# Antibody Fv variants against a *Mycobacteroides abscessus* SDR family NAD(P)-dependent oxidoreductase

Target sequence: MRVNPSEPRLVVVTGAGSGIGRATAMRFAKRGAHVVVTDLDLDTAIETVDLILAMGRNASAVQLDVTDPAHWADVARYVSIEYGVPDVLVNNAGIALGGPFLKLTPADWDRLL

Starting Fv, with heavy (HC) and light (LC) chains each numbered sequentially: VH: EVQLQESGPSLVKPSQTLSLTCSVTGDSVTSGHRSWIRKFPGNKLEYMGYIGASGYSLYHPSLKSRISITRDTSKNQYYLQLNSVTTEDTATYYCARGSLDYWGQGTSVTVSS VL: DIVLTQSPATLSVTPGDSVSLSCRASQSIYKGLHWYQQKSHESPRLLIKYANELLSGIPSRFSGSGSGTDFTLSINSVETEDFGMYFCQQAIVNLPTFGGGTKLEIK

Predicted structure:
């Protein structure tokens, strides 16, 4: 077995309790990433985590209100302490509001900390 | 209306296995995750773990070595098994649905010689 | 683990008093805190989700406030049916933890 250093190892997905965000979280999990599944509703985030764990992959759930910068800071701190700096941040919740899909690099994530 | 009902022995001897059943009506045991919680003498609550909609179970780390949560979808039931009990496992045991908005009535279990 | 510390352990009041119950988290949980009531011989009842979201059917005399590490459950003009235990629960990660509870009792 081979580890690909360019493959994401830690991914955070917003709005991942259902729909496109859930599908995105599951796709990263299938690629071997630990996925931090976030949603405004923790229970729906837990449902996505359950699907990922059932595939034999790794995930955890964190409640996140994407409209609140202070909440982003708290989540970034929590994720950094528990898992480290994410390789990819997928802001799927912006798509649900009709805005462009936003991706953050590890450098962008560090700026939020 | 959603109802959850705990059943099982009220008295278990030390070193034995505690086995409890949660019977679910008005909802499917597979529609979301299903939890076990206990309340000790002195009113302290402990979240023990859950079984996810997919059938994957997740446990509190302090119980992981001796707990099992399983289900029977044909009976619409899920189960708690707690091995190697001691008097410190004396508590009221509750089943609850994953959002913890519906709880069973609780069943009192005493662990005593 | 995220530890929740509730204070006071017991609060003795007369019906009609207004009260505040405290829950403090060992680390910031933003607004990821739920409040439960448990009356004698009953199961816990969810009152408030996410610090300040009052559930349908819960009397408006209950309210929640706070963010970060410090949270408050307020009861404006306590009624006789309000006496019992109150628990906070963190709801930011998939395995919740509970506070030690506050007993609200008649003076």
């Amino acid at each position: 077995m081979r580890v690909n250093p360019s493959e994401p190892r830690l991914v955070v997905v917003t709005g991942a309790g259902s729909g496109i965000g859930r599908a995105t979280a599951m796709r990263f999990a299938k690629r071997g990433a630990h996925v931090v599944v976030t949603d405004l509703d923790l229970d729906t985030a837990i449902e996505t985590v359950d699907l990922i764990l059932a595939m034999g992959r790794n995930a955890s759930a964190v409640q996140l209100d994407v409209t609140d910068p202070a909440h982003w800071a708290d989540v970034a701190r929590y994720v950094s302490i528990e898992y480290g700096v994410p390789d990819v941040l997928v802001n799927n919740a912006g798509i649900a509001l009709g805005g462009p899909f936003l991706k953050l690099t590890p450098a962008d994530w560090d700026r939020l900390l | 209306e959603v109802q959850l009902q705990e059943s099982g022995p009220s008295l278990v001897k030390p070193s034995q296995t505690l086995s409890l059943t949660c019977s679910v009506t008005g909802d499917s045991v597979t529609s979301g995750h299903r939890s076990w919680i206990r309340k000790f003498p002195g009113n302290k609550l402990e979240y023990m773990g859950y079984i996810g909609a997919s059938g994957y179970s997740l446990y509190h780390p302090s119980l992981k070595s001796r707990i099992s949560i399983t289900r029977d979808t044909s009976k619409n039931q899920y189960y708690l098994q707690l091995n190697s009990v001691t008097t410190e496992d004396t508590a009221t045991y509750y089943c609850a649905r994953g959002s913890l908005d519906y709880w069973g009535q609780g069943t009192s279990v005493t662990v005593s010689s | 683990d995220i530890v929740l510390t509730q204070s006071p352990a017991t609060l003795s009041v007369t019906p009609g008093d207004s009260v505040s119950l405290s829950c403090r988290a060992s680390q910031s949980i933003y607004k990821g805190l739920h409040w439960y009531q448990q009356k004698s011989h009953e199961s816990p009842r969810l009152l408030i989700k996410y610090a300040n979201e009052l559930l349908s059917g819960i009397p408006s005399r209950f309210s929640g406030s706070g963010s970060g590490t410090d949270f408050t459950l307020s009861i404006n003009s306590v009624e006789t049916e309000d006496f019992g235990m109150y628990f906070c629960q963190q709801a930011i990660v998939n395995l919740p933890t509970f506070g030690g509870g506050t007993k609200l009792e008649i003076k």

All structures and outcomes described here are model predictions, and none has been measured.

## LC S28E + Y30R + V93A

LC S28E + Y30R + V93A lowers predicted affinity relative to the starting design, which remains the parent. In CDR-L1, R30 replaces a hydrogen bond to target D68 with a salt bridge, but E28 puts a negative charge beside target D74, formerly the serine's hydrogen-bond partner. In CDR-L3, A93 gives up most of the valine's contact with target Y78. Repulsion and lost packing may together outweigh the salt bridge.

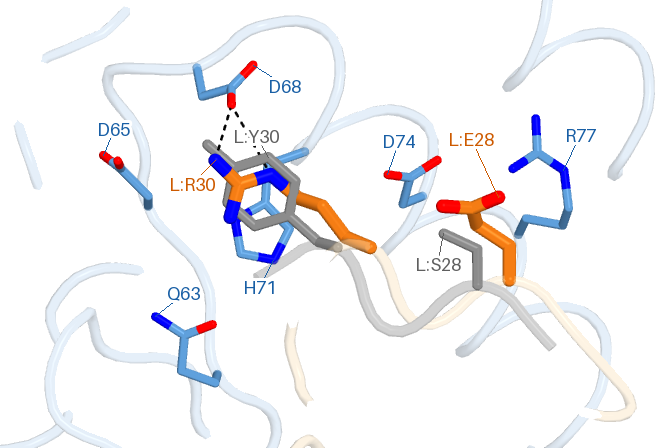
LC Y30R and S28E near target D68, H71 and D74, with old side chains gray, new ones orange and target residues blue. Throughout, dashed lines are the polar contacts of just the one model drawn; the discussion ignores those that don't recur across predictions.

## LC Y30Q + A91L

With LC Y30Q + A91L, the Fv is far less likely to bind, by the model, and the parent is kept. LC Y30 lay against target D68 and H71, while LC A91 only grazed target L42 and Q63. The variant cannot be placed reliably, so the cause is unresolved.

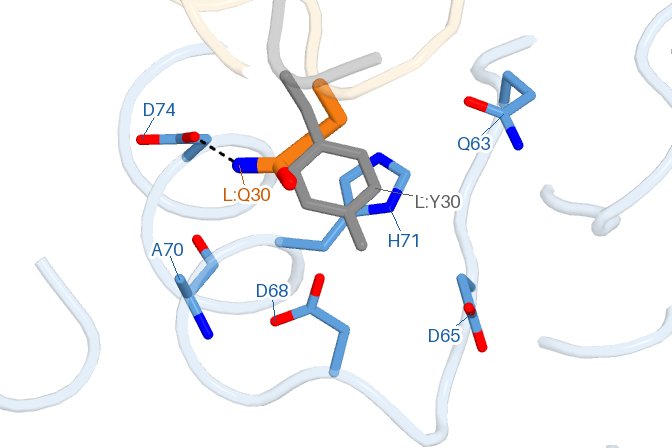
LC Y30Q with target D68, A70, H71 and D74.

## HC S54G

HC S54G leaves predicted affinity essentially unchanged and is not adopted. This CDR-H2 serine hydrogen-bonds to target D50 through both backbone and side chain, whereas glycine merely brushes target A54. Those bonds appear to add little net benefit.

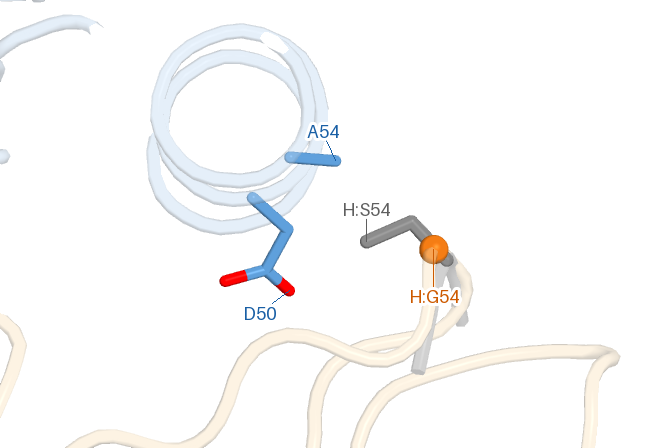
HC S54G with target D50 and A54.

## LC N94Y

Predicted affinity increases with LC N94Y, and this variant becomes the parent. The CDR-L3 asparagine rested on target I46 and A61; tyrosine keeps I46 and reaches L42. Its ring probably covers these nonpolar helix residues better than a short amide does.

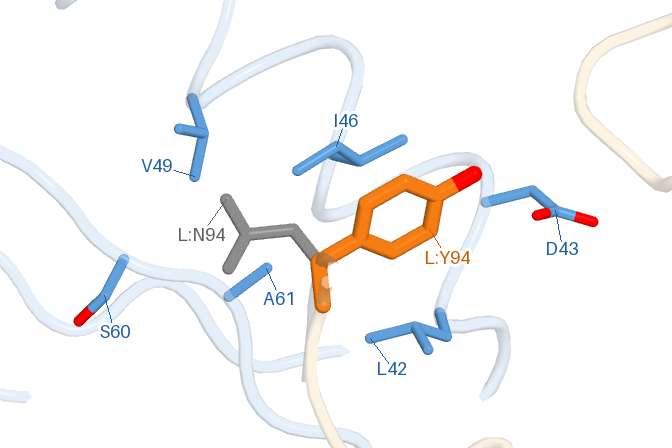
LC N94Y with target L42, I46 and A61.

## HC Y56S + LC I92L

HC Y56S + LC I92L comes out ahead in the prediction, and both mutations are carried forward. HC S56 trades the tyrosine's packing against target L53 and A54 for a hydrogen bond to the A54 backbone, while HC L58 takes up contact with L53. LC L92 preserves the main-chain hydrogen bond with target Q63. LC I2 and Y30 gain contact with target Y78 and A70, respectively, although LC Y50 loses its bond to the target L42 backbone. The Fv may sit better overall, but neither mutation can be credited alone.

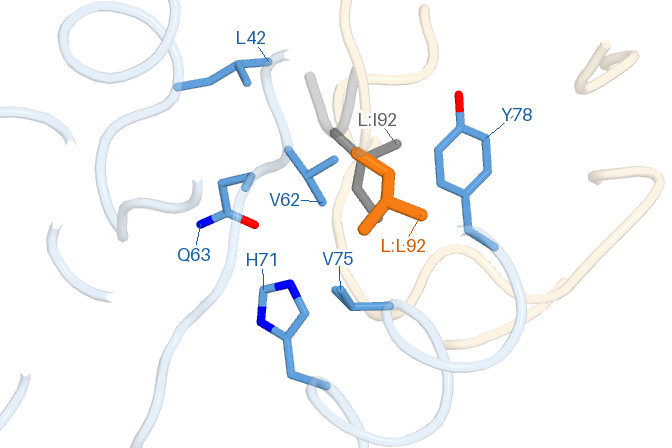
LC I92L with target V62, Q63 and Y78.

## HC H33W + G98H + LC Y30N

Predicted affinity is lower for HC H33W + G98H + LC Y30N, so the parent stands. In CDR-H1, W33 adds target D43 to the histidine's contact with I46; in CDR-H3, H98 hardly engages D43, much like glycine. LC N30 gains a side-chain hydrogen bond to target D74 but loses D68 and A70. HC Y50 and LC Y94 also lose target I46 and L42, respectively. Reduced aromatic packing could explain the decline.

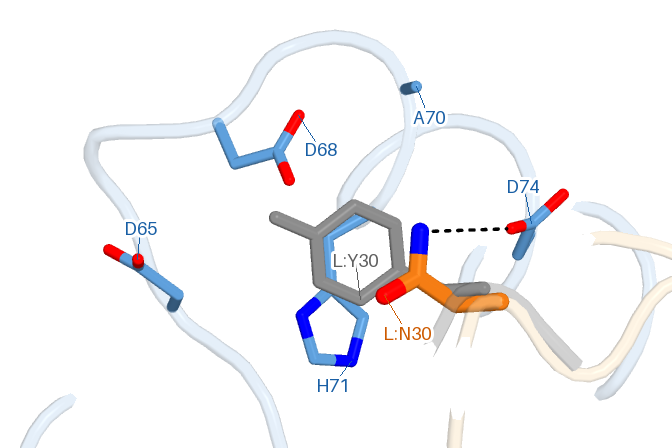
LC Y30N with target D68, A70, H71 and D74.

## LC Y94Q

LC Y94Q decreases predicted affinity and is set aside. Glutamine lies against target I46, S60 and A61, and its side chain hydrogen-bonds to the A61 backbone, but it misses L42. HC L58 and LC I2 also lose target L53 and Y78, respectively. In this parent, the contacts gained apparently do not repay the nonpolar ones lost.

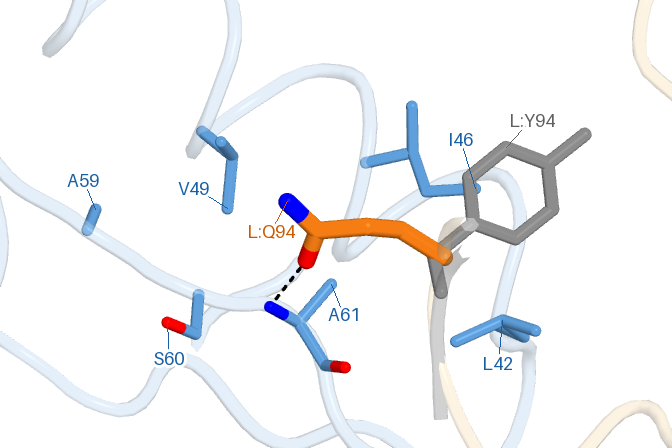
LC Y94Q with target L42, I46, S60 and A61.

## HC S54Y + LC Y30I + Y94L

HC S54Y + LC Y30I + Y94L falls far behind the parent in the prediction and is dropped. HC Y54 leans on target D50 and L51 without the serine's hydrogen bonds. LC I30 retains contact with target H71 and D74 but forms none of the tyrosine's hydrogen bonds. LC L94 keeps target I46 while losing L42 and the main-chain bond with A61. The losses span the interface and may be cumulative.

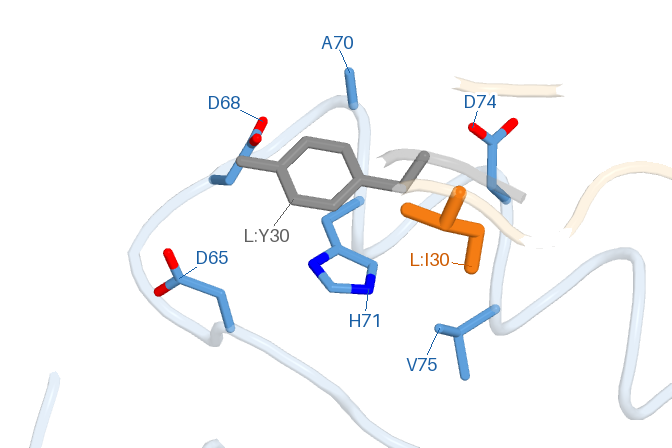
LC Y30I with target D68, A70, H71 and D74.

## HC G52Q + S54G

For HC G52Q + S54G, predicted affinity is much lower, and the parent is unchanged. HC G52 sat at the edge of contact with target D50, to which HC S54 hydrogen-bonded. The variant has no dependable modelled pose. Since S54G was neutral in the starting design, suspicion falls on Q52, which may lack room.

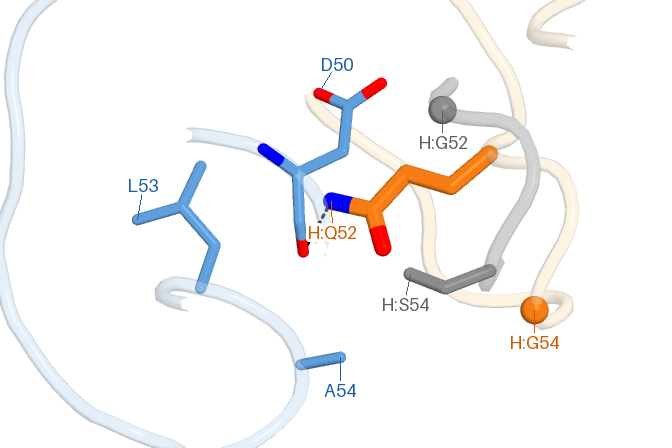
HC G52Q and S54G with target D50, L53 and A54.

## HC S99A

Predicted affinity decreases with HC S99A, and serine is retained. Both side chains at this CDR-H3 position make only marginal contact with target D43, so the contacts do not account for the difference.

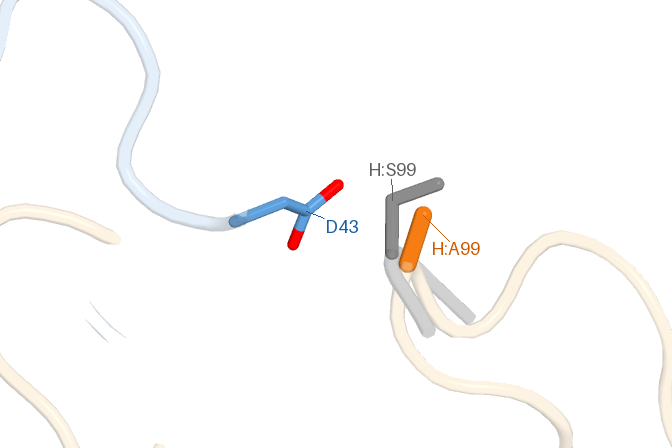
HC S99A with target D43.

## LC Y94S

LC Y94S makes the Fv much less likely to bind, by the model, and is not kept. Serine preserves contact with target I46 and the main-chain bond with A61, but loses L42. LC L92 picks up target V62 and Y78, which seemingly cannot compensate for so small a side chain at position 94.

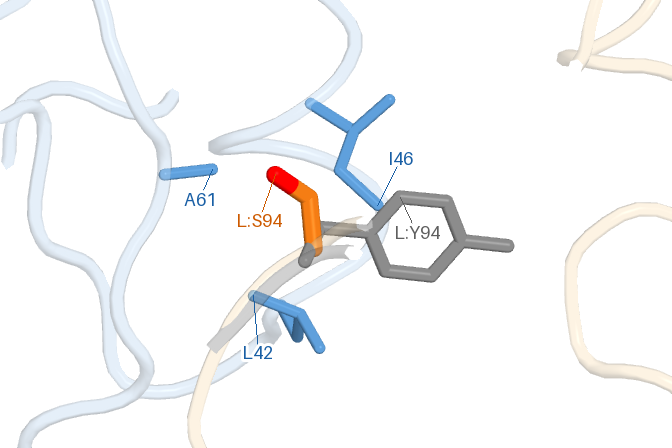
LC Y94S with target L42, I46 and A61.

## HC A53I + LC Y94Q

HC A53I + LC Y94Q sharply lowers predicted affinity, leaving the parent in place. LC Q94 again exchanges target L42 for a side-chain bond to the A61 backbone. HC I53 contacts target E47, D50 and L51, where alanine only skimmed D50, and LC Y30 loses its backbone bond to target D74. The drop exceeds that of Y94Q alone, suggesting that a bulky nonpolar group suits this acidic surface poorly.

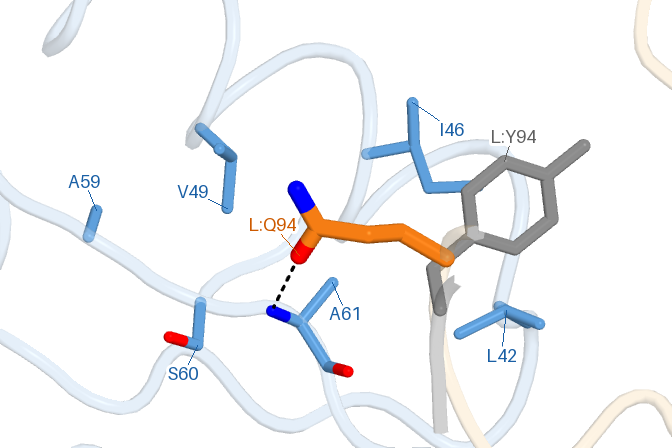
LC Y94Q with target L42, I46, S60 and A61.

## LC S28G

Predicted affinity is higher with LC S28G, which becomes the parent. Glycine gives up the hydrogen bond to target D74 and scarcely contacts it. The contacts do not explain the gain, though added freedom in the CDR-L1 backbone is one possibility.

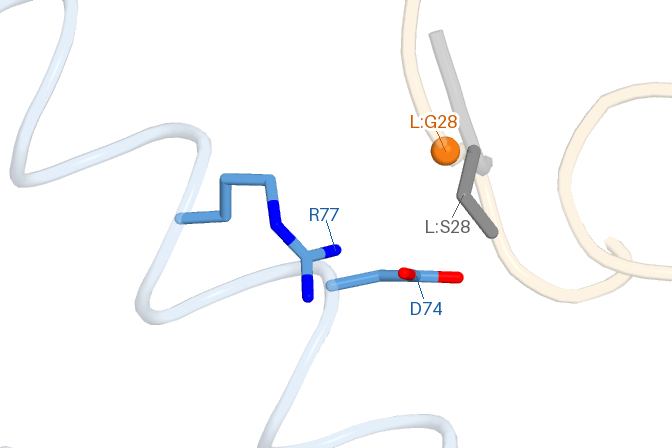
LC S28G with target D74 and R77.

## HC L58V + LC G32I + Y94Q

HC L58V + LC G32I + Y94Q comes out ahead in the prediction and forms the new parent. HC V58 largely withdraws from target L53. LC I32 lies against target Q63 and H71, where glycine had no stable contact, and LC Y50 switches from packing against Q63 to hydrogen-bonding with it. LC Q94 keeps target I46 and the main-chain bond with A61, adding contact with S60 and a side-chain bond to the A61 backbone.

In this parent LC Y94 already lacks steady contact with target L42, so glutamine may cost less than before. The new LC I32 packing is another plausible contributor, but it is never tested alone.

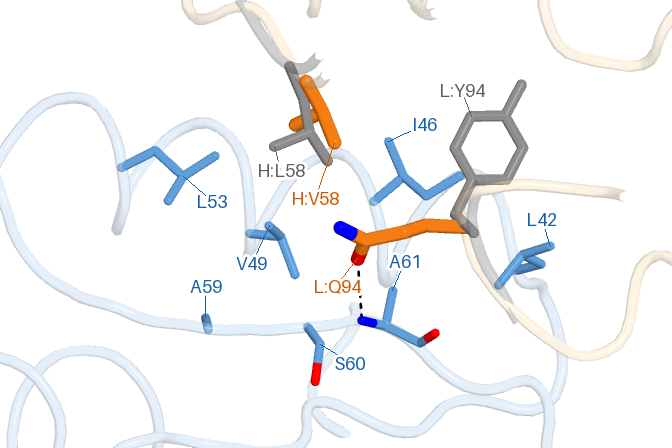
LC Y94Q and HC L58V with target I46, L53, S60 and A61.

## HC G52K + LC L92F

HC G52K + LC L92F greatly decreases predicted affinity, and the parent is retained. HC G52 lay just within reach of target D50, while LC L92 touched target V62 and shared a main-chain bond with Q63. No reliable pose emerges. Either larger side chain could crowd the interface, despite lysine's charge being complementary to D50.

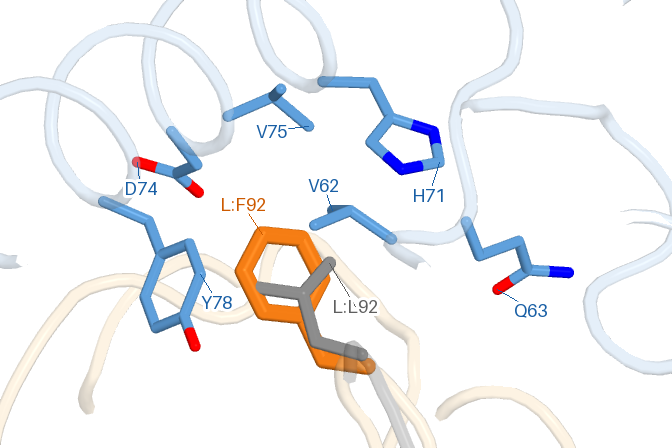
LC L92F with target V62, Q63 and Y78.

## Final design and target preferences

The best design carries HC Y56S + L58V and LC S28G + G32I + I92L + N94Q. Its interface is confidently modelled, and its predicted affinity is far higher than that of the starting Fv.

Final sequence: VH: EVQLQESGPSLVKPSQTLSLTCSVTGDSVTSGHRSWIRKFPGNKLEYMGYIGASGSSVYHPSLKSRISITRDTSKNQYYLQLNSVTTEDTATYYCARGSLDYWGQGTSVTVSS VL: DIVLTQSPATLSVTPGDSVSLSCRASQGIYKILHWYQQKSHESPRLLIKYANELLSGIPSRFSGSGSGTDFTLSINSVETEDFGMYFCQQALVQLPTFGGGTKLEIK

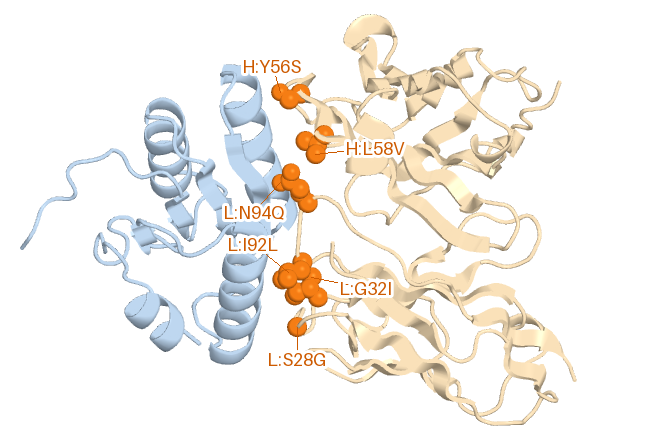
The final complex, with the target pale blue, the Fv pale orange and side chains that differ from the start as orange spheres.

The predictions favor a CDR-L3 that pairs with the target strand, through main-chain bonds from LC 92 to Q63 and from LC 94 to A61. Aliphatic LC L92 and V93 cover target V62, and V93 and LC I2 meet target Y78. LC 94 is best filled by a side chain large enough to cover target I46 and its neighbors: tyrosine, or glutamine in the final combination, with serine strongly disfavored. HC H33 and Y50 also rest on I46.

In CDR-L1, the model prefers glycine at 28 and tyrosine at 30, the latter spanning target D68, A70 and H71. Every variant replacing that tyrosine falls behind, though each carries other mutations. Nearby, LC I32 supplies nonpolar bulk against target Q63 and H71.

Around target D50, the predictions favor small CDR-H2 residues (G52, A53, S54 and S56), along with serine at HC 99 near target D43. Mostly on the evidence of combined mutations, they argue against bulk at HC 52–54 and negative charge beside target D74.